Biochemist: An aspartate in a loop of the target meets both CDR2 and CDR3 of the starting nanobody. The target is ribosomal RNA small subunit methyltransferase G from Chloroflexota: MIQPQRLANHTQALFDVTLDDSQLDHMAFYAREMLDWHTNRANLTGITEPEAVEIRHFLDSLSVLLLDIPSGARVADVGAGAGFPGLVLKIARPDLHVTLIESVGKKTAFLKHVVAALELADVDVLQTRAETLGQDYDYRESFDLVVARAVAKLPVLVEYMLPLSRVDGICCAMKGSSALAEVNDANPAIETLGGHFARMHSVSLPNVDEPHMLVIIEKVRMTPSAFPRRAGIPTKRPIHEEA

The nanobody, numbered sequentially along its chain, is: QVQLVESGGGLVQAGGSLRLSCAVSGRIPRSLAVGWFRQAPGKEREFVAGIRWRSGSSYVADSAKGRFTISRDNAKNSVYLQMDSLKPEDTALYYCAAVNSYLNPKQVFKTEDAYWGQGTQVTVSS

Here is the predicted structure of the unmutated complex.
Amino acid sequence: MIQPQRLANHTQALFDVTLDDSQLDHMAFYAREMLDWHTNRANLTGITEPEAVEIRHFLDSLSVLLLDIPSGARVADVGAGAGFPGLVLKIARPDLHVTLIESVGKKTAFLKHVVAALELADVDVLQTRAETLGQDYDYRESFDLVVARAVAKLPVLVEYMLPLSRVDGICCAMKGSSALAEVNDANPAIETLGGHFARMHSVSLPNVDEPHMLVIIEKVRMTPSAFPRRAGIPTKRPIHEEA
Amino acid sequence: QVQLVESGGGLVQAGGSLRLSCAVSGRIPRSLAVGWFRQAPGKEREFVAGIRWRSGSSYVADSAKGRFTISRDNAKNSVYLQMDSLKPEDTALYYCAAVNSYLNPKQVFKTEDAYWGQGTQVTVSS
Repeated sequence: MIQPQRLANHTQALFDVTLDDSQLDHMAFYAREMLDWHTNRANLTGITEPEAVEIRHFLDSLSVLLLDIPSGARVADVGAGAGFPGLVLKIARPDLHVTLIESVGKKTAFLKHVVAALELADVDVLQTRAETLGQDYDYRESFDLVVARAVAKLPVLVEYMLPLSRVDGICCAMKGSSALAEVNDANPAIETLGGHFARMHSVSLPNVDEPHMLVIIEKVRMTPSAFPRRAGIPTKRPIHEEA
Repeated sequence: QVQLVESGGGLVQAGGSLRLSCAVSGRIPRSLAVGWFRQAPGKEREFVAGIRWRSGSSYVADSAKGRFTISRDNAKNSVYLQMDSLKPEDTALYYCAAVNSYLNPKQVFKTEDAYWGQGTQVTVSS
């Protein structure tokens, strides 16, 4: 199982964030439930070794706290999966209003279980596609921060993220060593969707050789009403410059 | 690039108040963060408070929490440090600093190179 004090020490040393005992208890419960659910109910994660879960799921998710996330911010997690980073951010920042967007019913069942068990307020678990939500009047361009991890290559991913971001909001894509190449490929899509690539921020995780990158995209204009295109089209025909 | 001009320093009695101003000019990026630092004689420069230009998110260091307030006035292109309940240990040269980064106010001045003002002296007498 994860080691709460080790997680706390890394979080303080790397991100200058202090997790209290209640938050650490919630993280430990969440990790246990994820592994139990993965074994007994539905496949949730490719990472099951406890120290790897601690670093590659929990600590990695906490790296998003390096960003400026205003008090009471509305946060969307696109392709939330088992809840990384969105649920981890909620536990660390109870003031956030978090929407977990996940299309797979088995995964949303797990997310709802954890939210209920920890009695988390102001968390919405939506079983839907990001493309559908990005055209929904109640959600389109309404989030202060949109995060995503390991969902799609960036040219596709930004079509999921930018329509949800309010103007002057931020999208943060969590990427590995391919981040720079993916940004270069995604620039036409970013501009079309009303974004501007601001920067990448490198994160060093303990015992992980591969770079972990926060790719920061600023929402500078409204997304044209044609986007996001209907479910499945972004993956099949990513937005790009005509060659 | 931005340019920074501090003002409002001076001599004040313990328990008194001062307001420092930092005028910000030049090309102001969307991701601007502005902060106050201080350096007492023989000590390292230390962070006092920081604020995000656009969002207004702010952080005040523990040594000043409850006594100092940081604010900004985008119409006047200025950042203010209101210092109340001043103590002799607050005596220092106070610097305005600016950083172009999306990091939170607590982190942004630890990991990014800053543009610095010239400083303004605050002296608190007992």

Structural biologist: That aspartate is the target's Asp68. All the structures and outcomes here are computed predictions, judged at the interface, and none is measured.

Biochemist: The first step changes the nanobody's tyrosine 102 to leucine, in CDR3. What happens?

Structural biologist: Tyr102 lies against the target's Ile170, Ala198, Ile216 and Glu218, hydrogen-bonds to Glu218, and pairs backbones with Asp68. Leucine underperforms in silico against the parent, our best design so far. No reliable pose emerges; perhaps this position needs a polar tip.

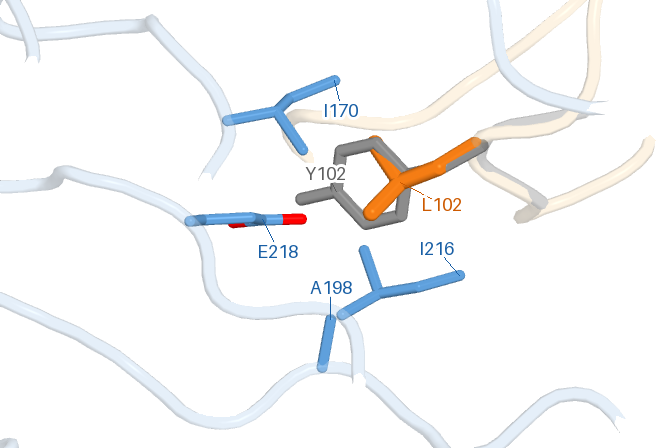
Tyrosine 102 to leucine near Ile170, Ile216 and Glu218, with the old side chain gray, the new orange and target residues blue. Dashes in these pictures mark polar contacts in a single prediction; the text follows the consensus of the predictions, so the two can differ.

Biochemist: And tyrosine 102 to arginine?

Structural biologist: Replacing that same ring comes out about even, so tyrosine stays. Arginine keeps the Asp68 backbone bond, rests on the target's Ile170 and Glu218, and hydrogen-bonds to its Asp168 backbone. A long stem with a polar end apparently suffices.

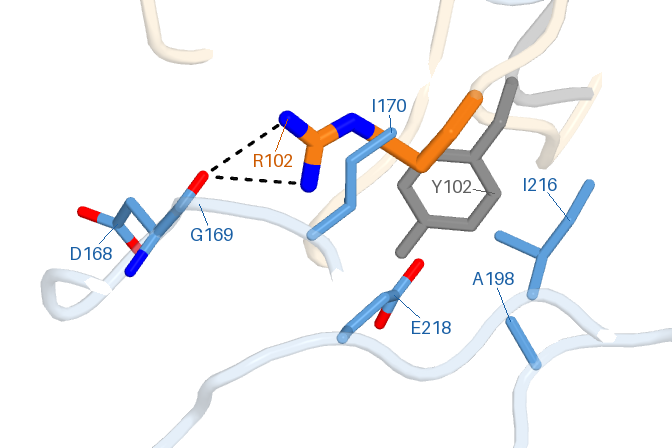
Tyrosine 102 to arginine, with target Asp168, Ile170 and Glu218.

Biochemist: What about asparagine 104 to threonine?

Structural biologist: Asn104, in CDR3, touches the target's Leu66 and hydrogen-bonds to the backbone of Leu65 and Leu66. The variant is expected to be a stronger binder and becomes the parent. Threonine keeps the backbone pairing with Leu66 and leans on Asp68. Its branched side chain may steady the loop.

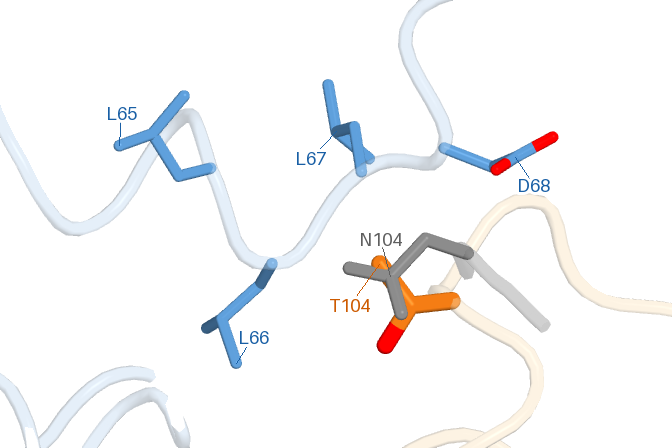
Asparagine 104 to threonine, with target Leu65, Leu66 and Asp68.

Biochemist: In CDR2, arginine 52 to serine?

Structural biologist: Arg52 forms a salt bridge with the target's Asp68. The variant performs much like the parent in silico and is not kept. Serine hydrogen-bonds to Asp68 instead, suggesting the charge is dispensable.

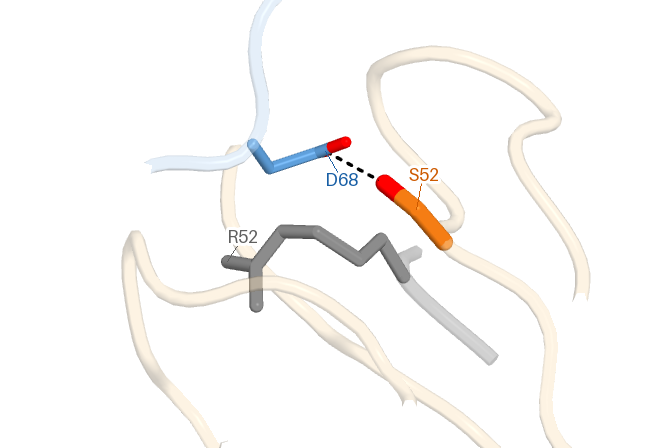
Arginine 52 to serine, with target Asp68.

Biochemist: Take asparagine 100 to serine, leucine 103 to tyrosine, proline 105 to alanine and lysine 110 to serine together.

Structural biologist: These CDR3 residues all reach the target: Asn100 makes a backbone hydrogen bond with Arg199, Leu103 sits against Leu66 and His201, Pro105 grazes Asp68, and Lys110 salt-bridges Asp16. The combination is expected to be a far weaker binder. Its placement is uncertain, and no single change can be blamed.

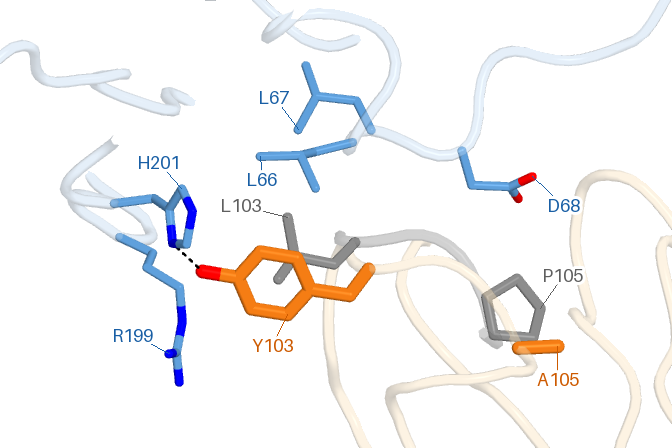
Leucine 103 to tyrosine and proline 105 to alanine, with target Leu66, Asp68 and His201.

Biochemist: How does lysine 106 to glutamine fare?

Structural biologist: Lys106, in CDR3, lies along the target's Asp16 and salt-bridges it. Glutamine outperforms it in silico and is carried forward. It still touches Asp16, while the nanobody's Gln107 settles against the target's Phe15. That neighboring fit may matter more than the charge.

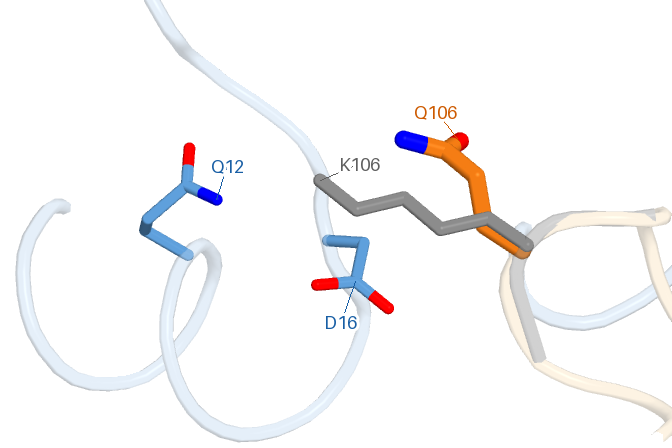
Lysine 106 to glutamine, with target Gln12 and Asp16.

Biochemist: Suppose we change tyrosine 102 to glutamate.

Structural biologist: Tyrosine still contacts the target's Ile170, Ile216 and Glu218. The predicted result is about level, so the parent stands. Glutamate keeps the Asp68 backbone bond, salt-bridges the target's Arg199 and hydrogen-bonds to His201. Those gains are probably offset by like charge near Glu218 and by the nanobody's Glu112 losing its bridge to Arg199.

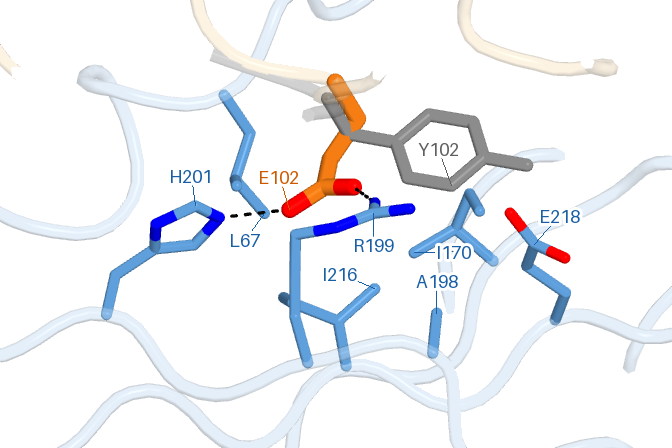
Tyrosine 102 to glutamate, with target Arg199, His201 and Glu218.

Biochemist: And serine 55 to leucine?

Structural biologist: Ser55, in CDR2, hydrogen-bonds to the target's Asp68. We expect a weaker binder, so serine remains. Leucine merely presses against Asp68, and a carboxylate likely prefers a hydroxyl to a hydrocarbon.

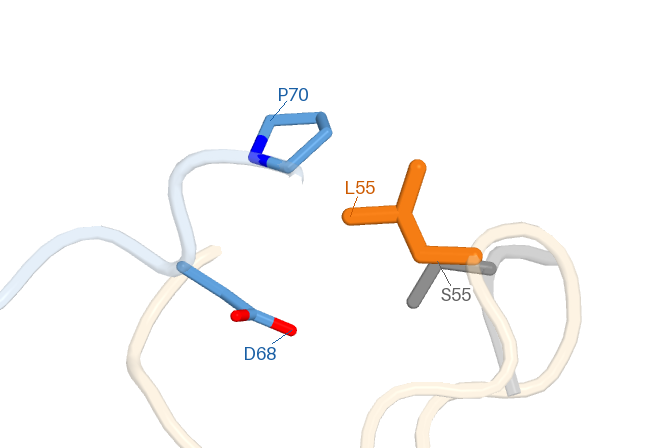
Serine 55 to leucine, with target Asp68 and Pro70.

Biochemist: What of arginine 30 to threonine, tyrosine 102 to arginine, leucine 103 to valine and glutamate 112 to tyrosine?

Structural biologist: Arg30, in CDR1, salt-bridges the target's Asp168, and Glu112 engages its Arg199 and His201. Tyr102 and Leu103 hold the contacts already described. This set underperforms badly in silico and is dropped. It has no dependable pose. Arg102 was tolerated alone on an earlier parent, which points toward the other changes or their combination.

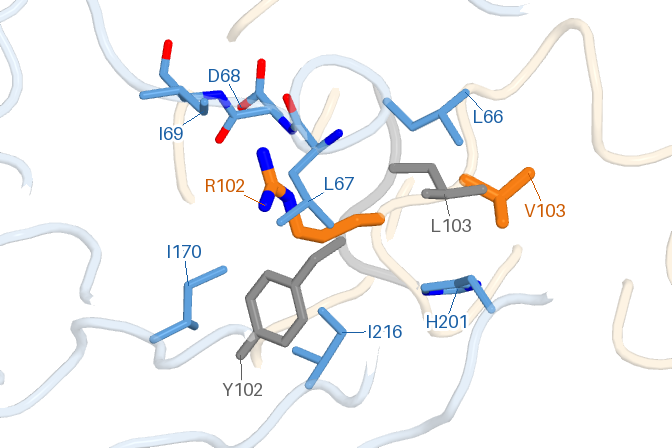
Tyrosine 102 to arginine and leucine 103 to valine, laid onto the earlier design's pose near target Leu66, Ile170 and His201.

Biochemist: Arginine 52 to proline, with lysine 110 to leucine?

Structural biologist: Arg52 now simply rests on the target's Asp68, and Lys110 bridges to Asp16. A much weaker binder is expected, so neither change stays. The pose is unresolved. Proline could distort CDR2, and leucine cannot form the salt bridge, but these effects are not separable.

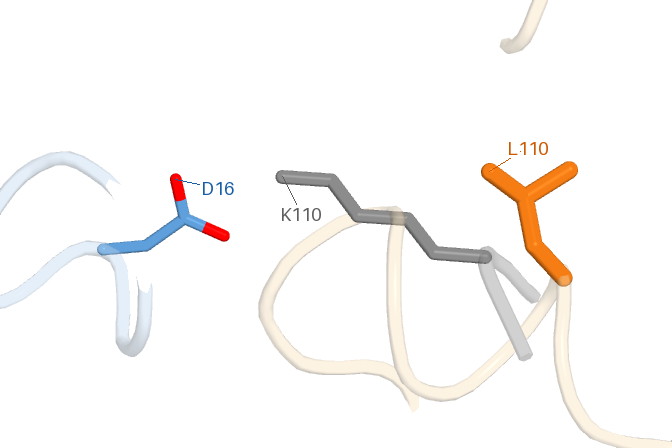
Lysine 110 to leucine, laid onto the earlier design's pose beside target Asp16.

Biochemist: In CDR1, serine 31 to phenylalanine?

Structural biologist: Ser31 only brushes the target's Glu218. Phenylalanine underperforms by a wide margin in silico. The ring meets the target's Ile170 and Glu218, but the nanobody's Ser55 and Asn100 lose their hydrogen bonds to Asp68 and Arg199. The bulk may push the nanobody out of position.

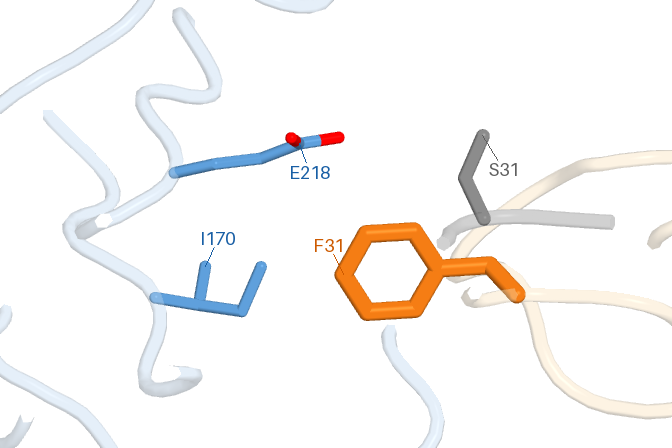
Serine 31 to phenylalanine, with target Ile170 and Glu218.

Biochemist: What does leucine 103 to alanine do?

Structural biologist: Leu103 nestles against the target's Leu66 and His201. With alanine, the design is expected to be a far weaker binder. No convincing complex appears, plausibly because a methyl group cannot fill that space.

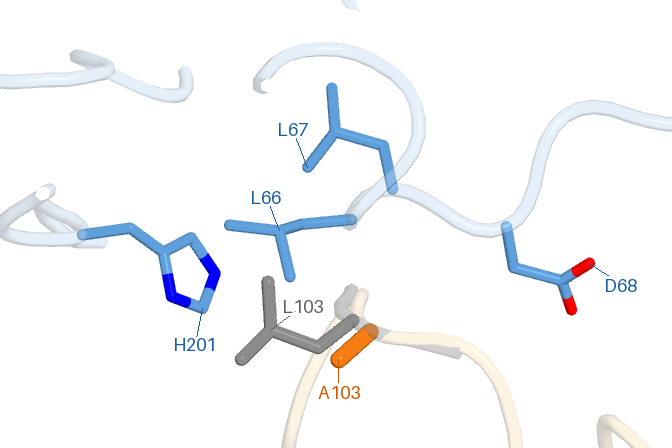
Leucine 103 to alanine, with target Leu66 and His201.

Biochemist: And threonine 104 to serine?

Structural biologist: Thr104 pairs backbones with the target's Leu66 and touches Asp68. Serine underperforms severely in silico, so threonine stays. There is no trustworthy pose to inspect. Since threonine also beats asparagine, its branching methyl probably helps through packing or loop shape.

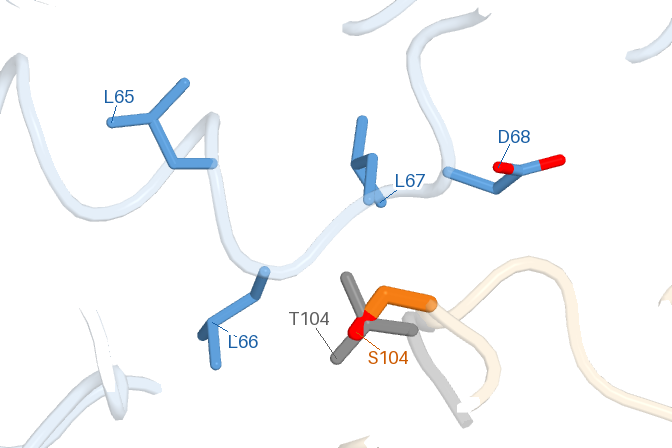
Threonine 104 to serine, with target Leu66 and Asp68.

Biochemist: How about glutamine 106 to arginine?

Structural biologist: Gln106 rests on the target's Asp16. The expectation is a much weaker binder, and glutamine is retained. Arginine gains a salt bridge to Asp16, but the nanobody's Gln107 loses hold of the target's Leu14 and Phe15. As with lysine, a long cation here seems to compromise its neighbor.

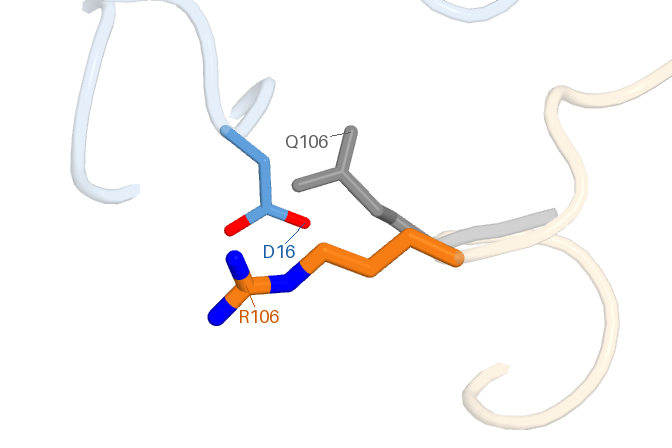
Glutamine 106 to arginine, with target Asp16.

Biochemist: Consider arginine 52 to serine, asparagine 100 to aspartate, valine 108 to alanine and glutamate 112 to threonine.

Structural biologist: On the target, Arg52 touches Asp68, Asn100 bonds with Arg199, and Glu112 engages Arg199 and His201. Val108 has no lasting contact. Together the changes outperform the parent in silico, and all are kept. Ser52 hydrogen-bonds to Asp68, Asp100 adds a salt bridge to Arg199, and neither Ala108 nor Thr112 makes steady contact. Moving the acid may suit Arg199, though no change can be credited alone.

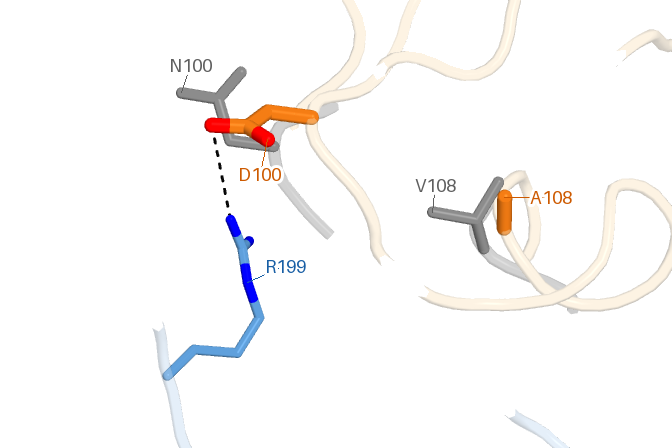
Asparagine 100 to aspartate and valine 108 to alanine, with target Arg199.

Biochemist: And serine 57 to asparagine, with threonine 111 to glycine?

Structural biologist: Ser57, in CDR2, hydrogen-bonds to the target's Asp68, while Thr111 makes no consistent contact. This variant is expected to be a stronger binder and replaces the parent. Asn57 keeps that bond and also reaches the target's Ile69 backbone. The longer reach may help, but Gly111, though making no steady contact, could also contribute.

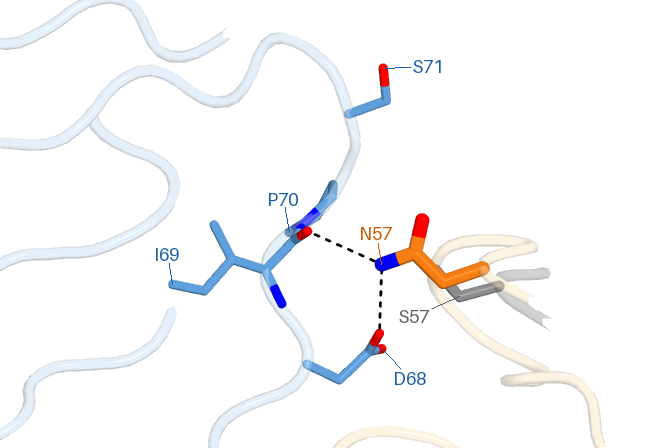
Serine 57 to asparagine, with target Asp68 and Ile69.

Biochemist: Which design comes out best overall?

Structural biologist: That one, which far outperforms the start in silico and has a confidently predicted interface: QVQLVESGGGLVQAGGSLRLSCAVSGRIPRSLAVGWFRQAPGKEREFVAGISWRSGNSYVADSAKGRFTISRDNAKNSVYLQMDSLKPEDTALYYCAAVDSYLTPQQAFKGTDAYWGQGTQVTVSS

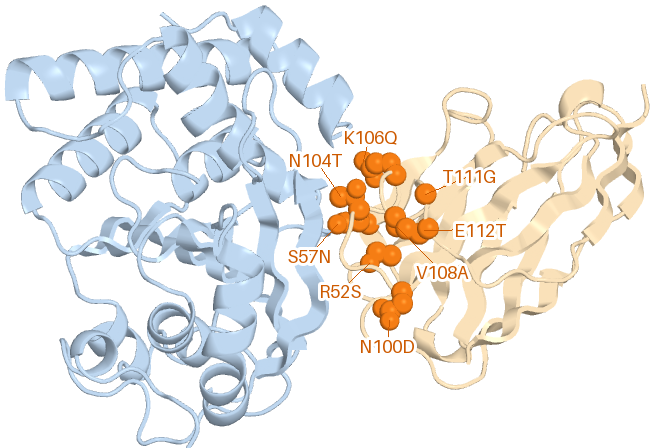
The final complex, with the target pale blue, the nanobody pale orange and side chains differing from the start as orange spheres.

Biochemist: So what does this target want from a binder?

Structural biologist: The predictions favor surrounding the target's Asp68 with neutral hydrogen-bond donors: the nanobody's Ser52, Ser55 and Asn57, plus the backbone of Tyr102. In CDR3, they favor a long, polar-tipped side chain at 102, leucine at 103 against the target's Leu66 and His201, threonine at 104, and neutral glutamine at 106 beside Gln107.

The best design also pairs its Arg30 with the target's Asp168 and Glu218, Asp100 with Arg199, and Lys110 with Asp16, though none of these is tested alone. The predictions argue against a bulky ring at 31, leucine at 55 or 102, shrinking 103 or 104, and positive charge at 106, even though it offers a salt bridge.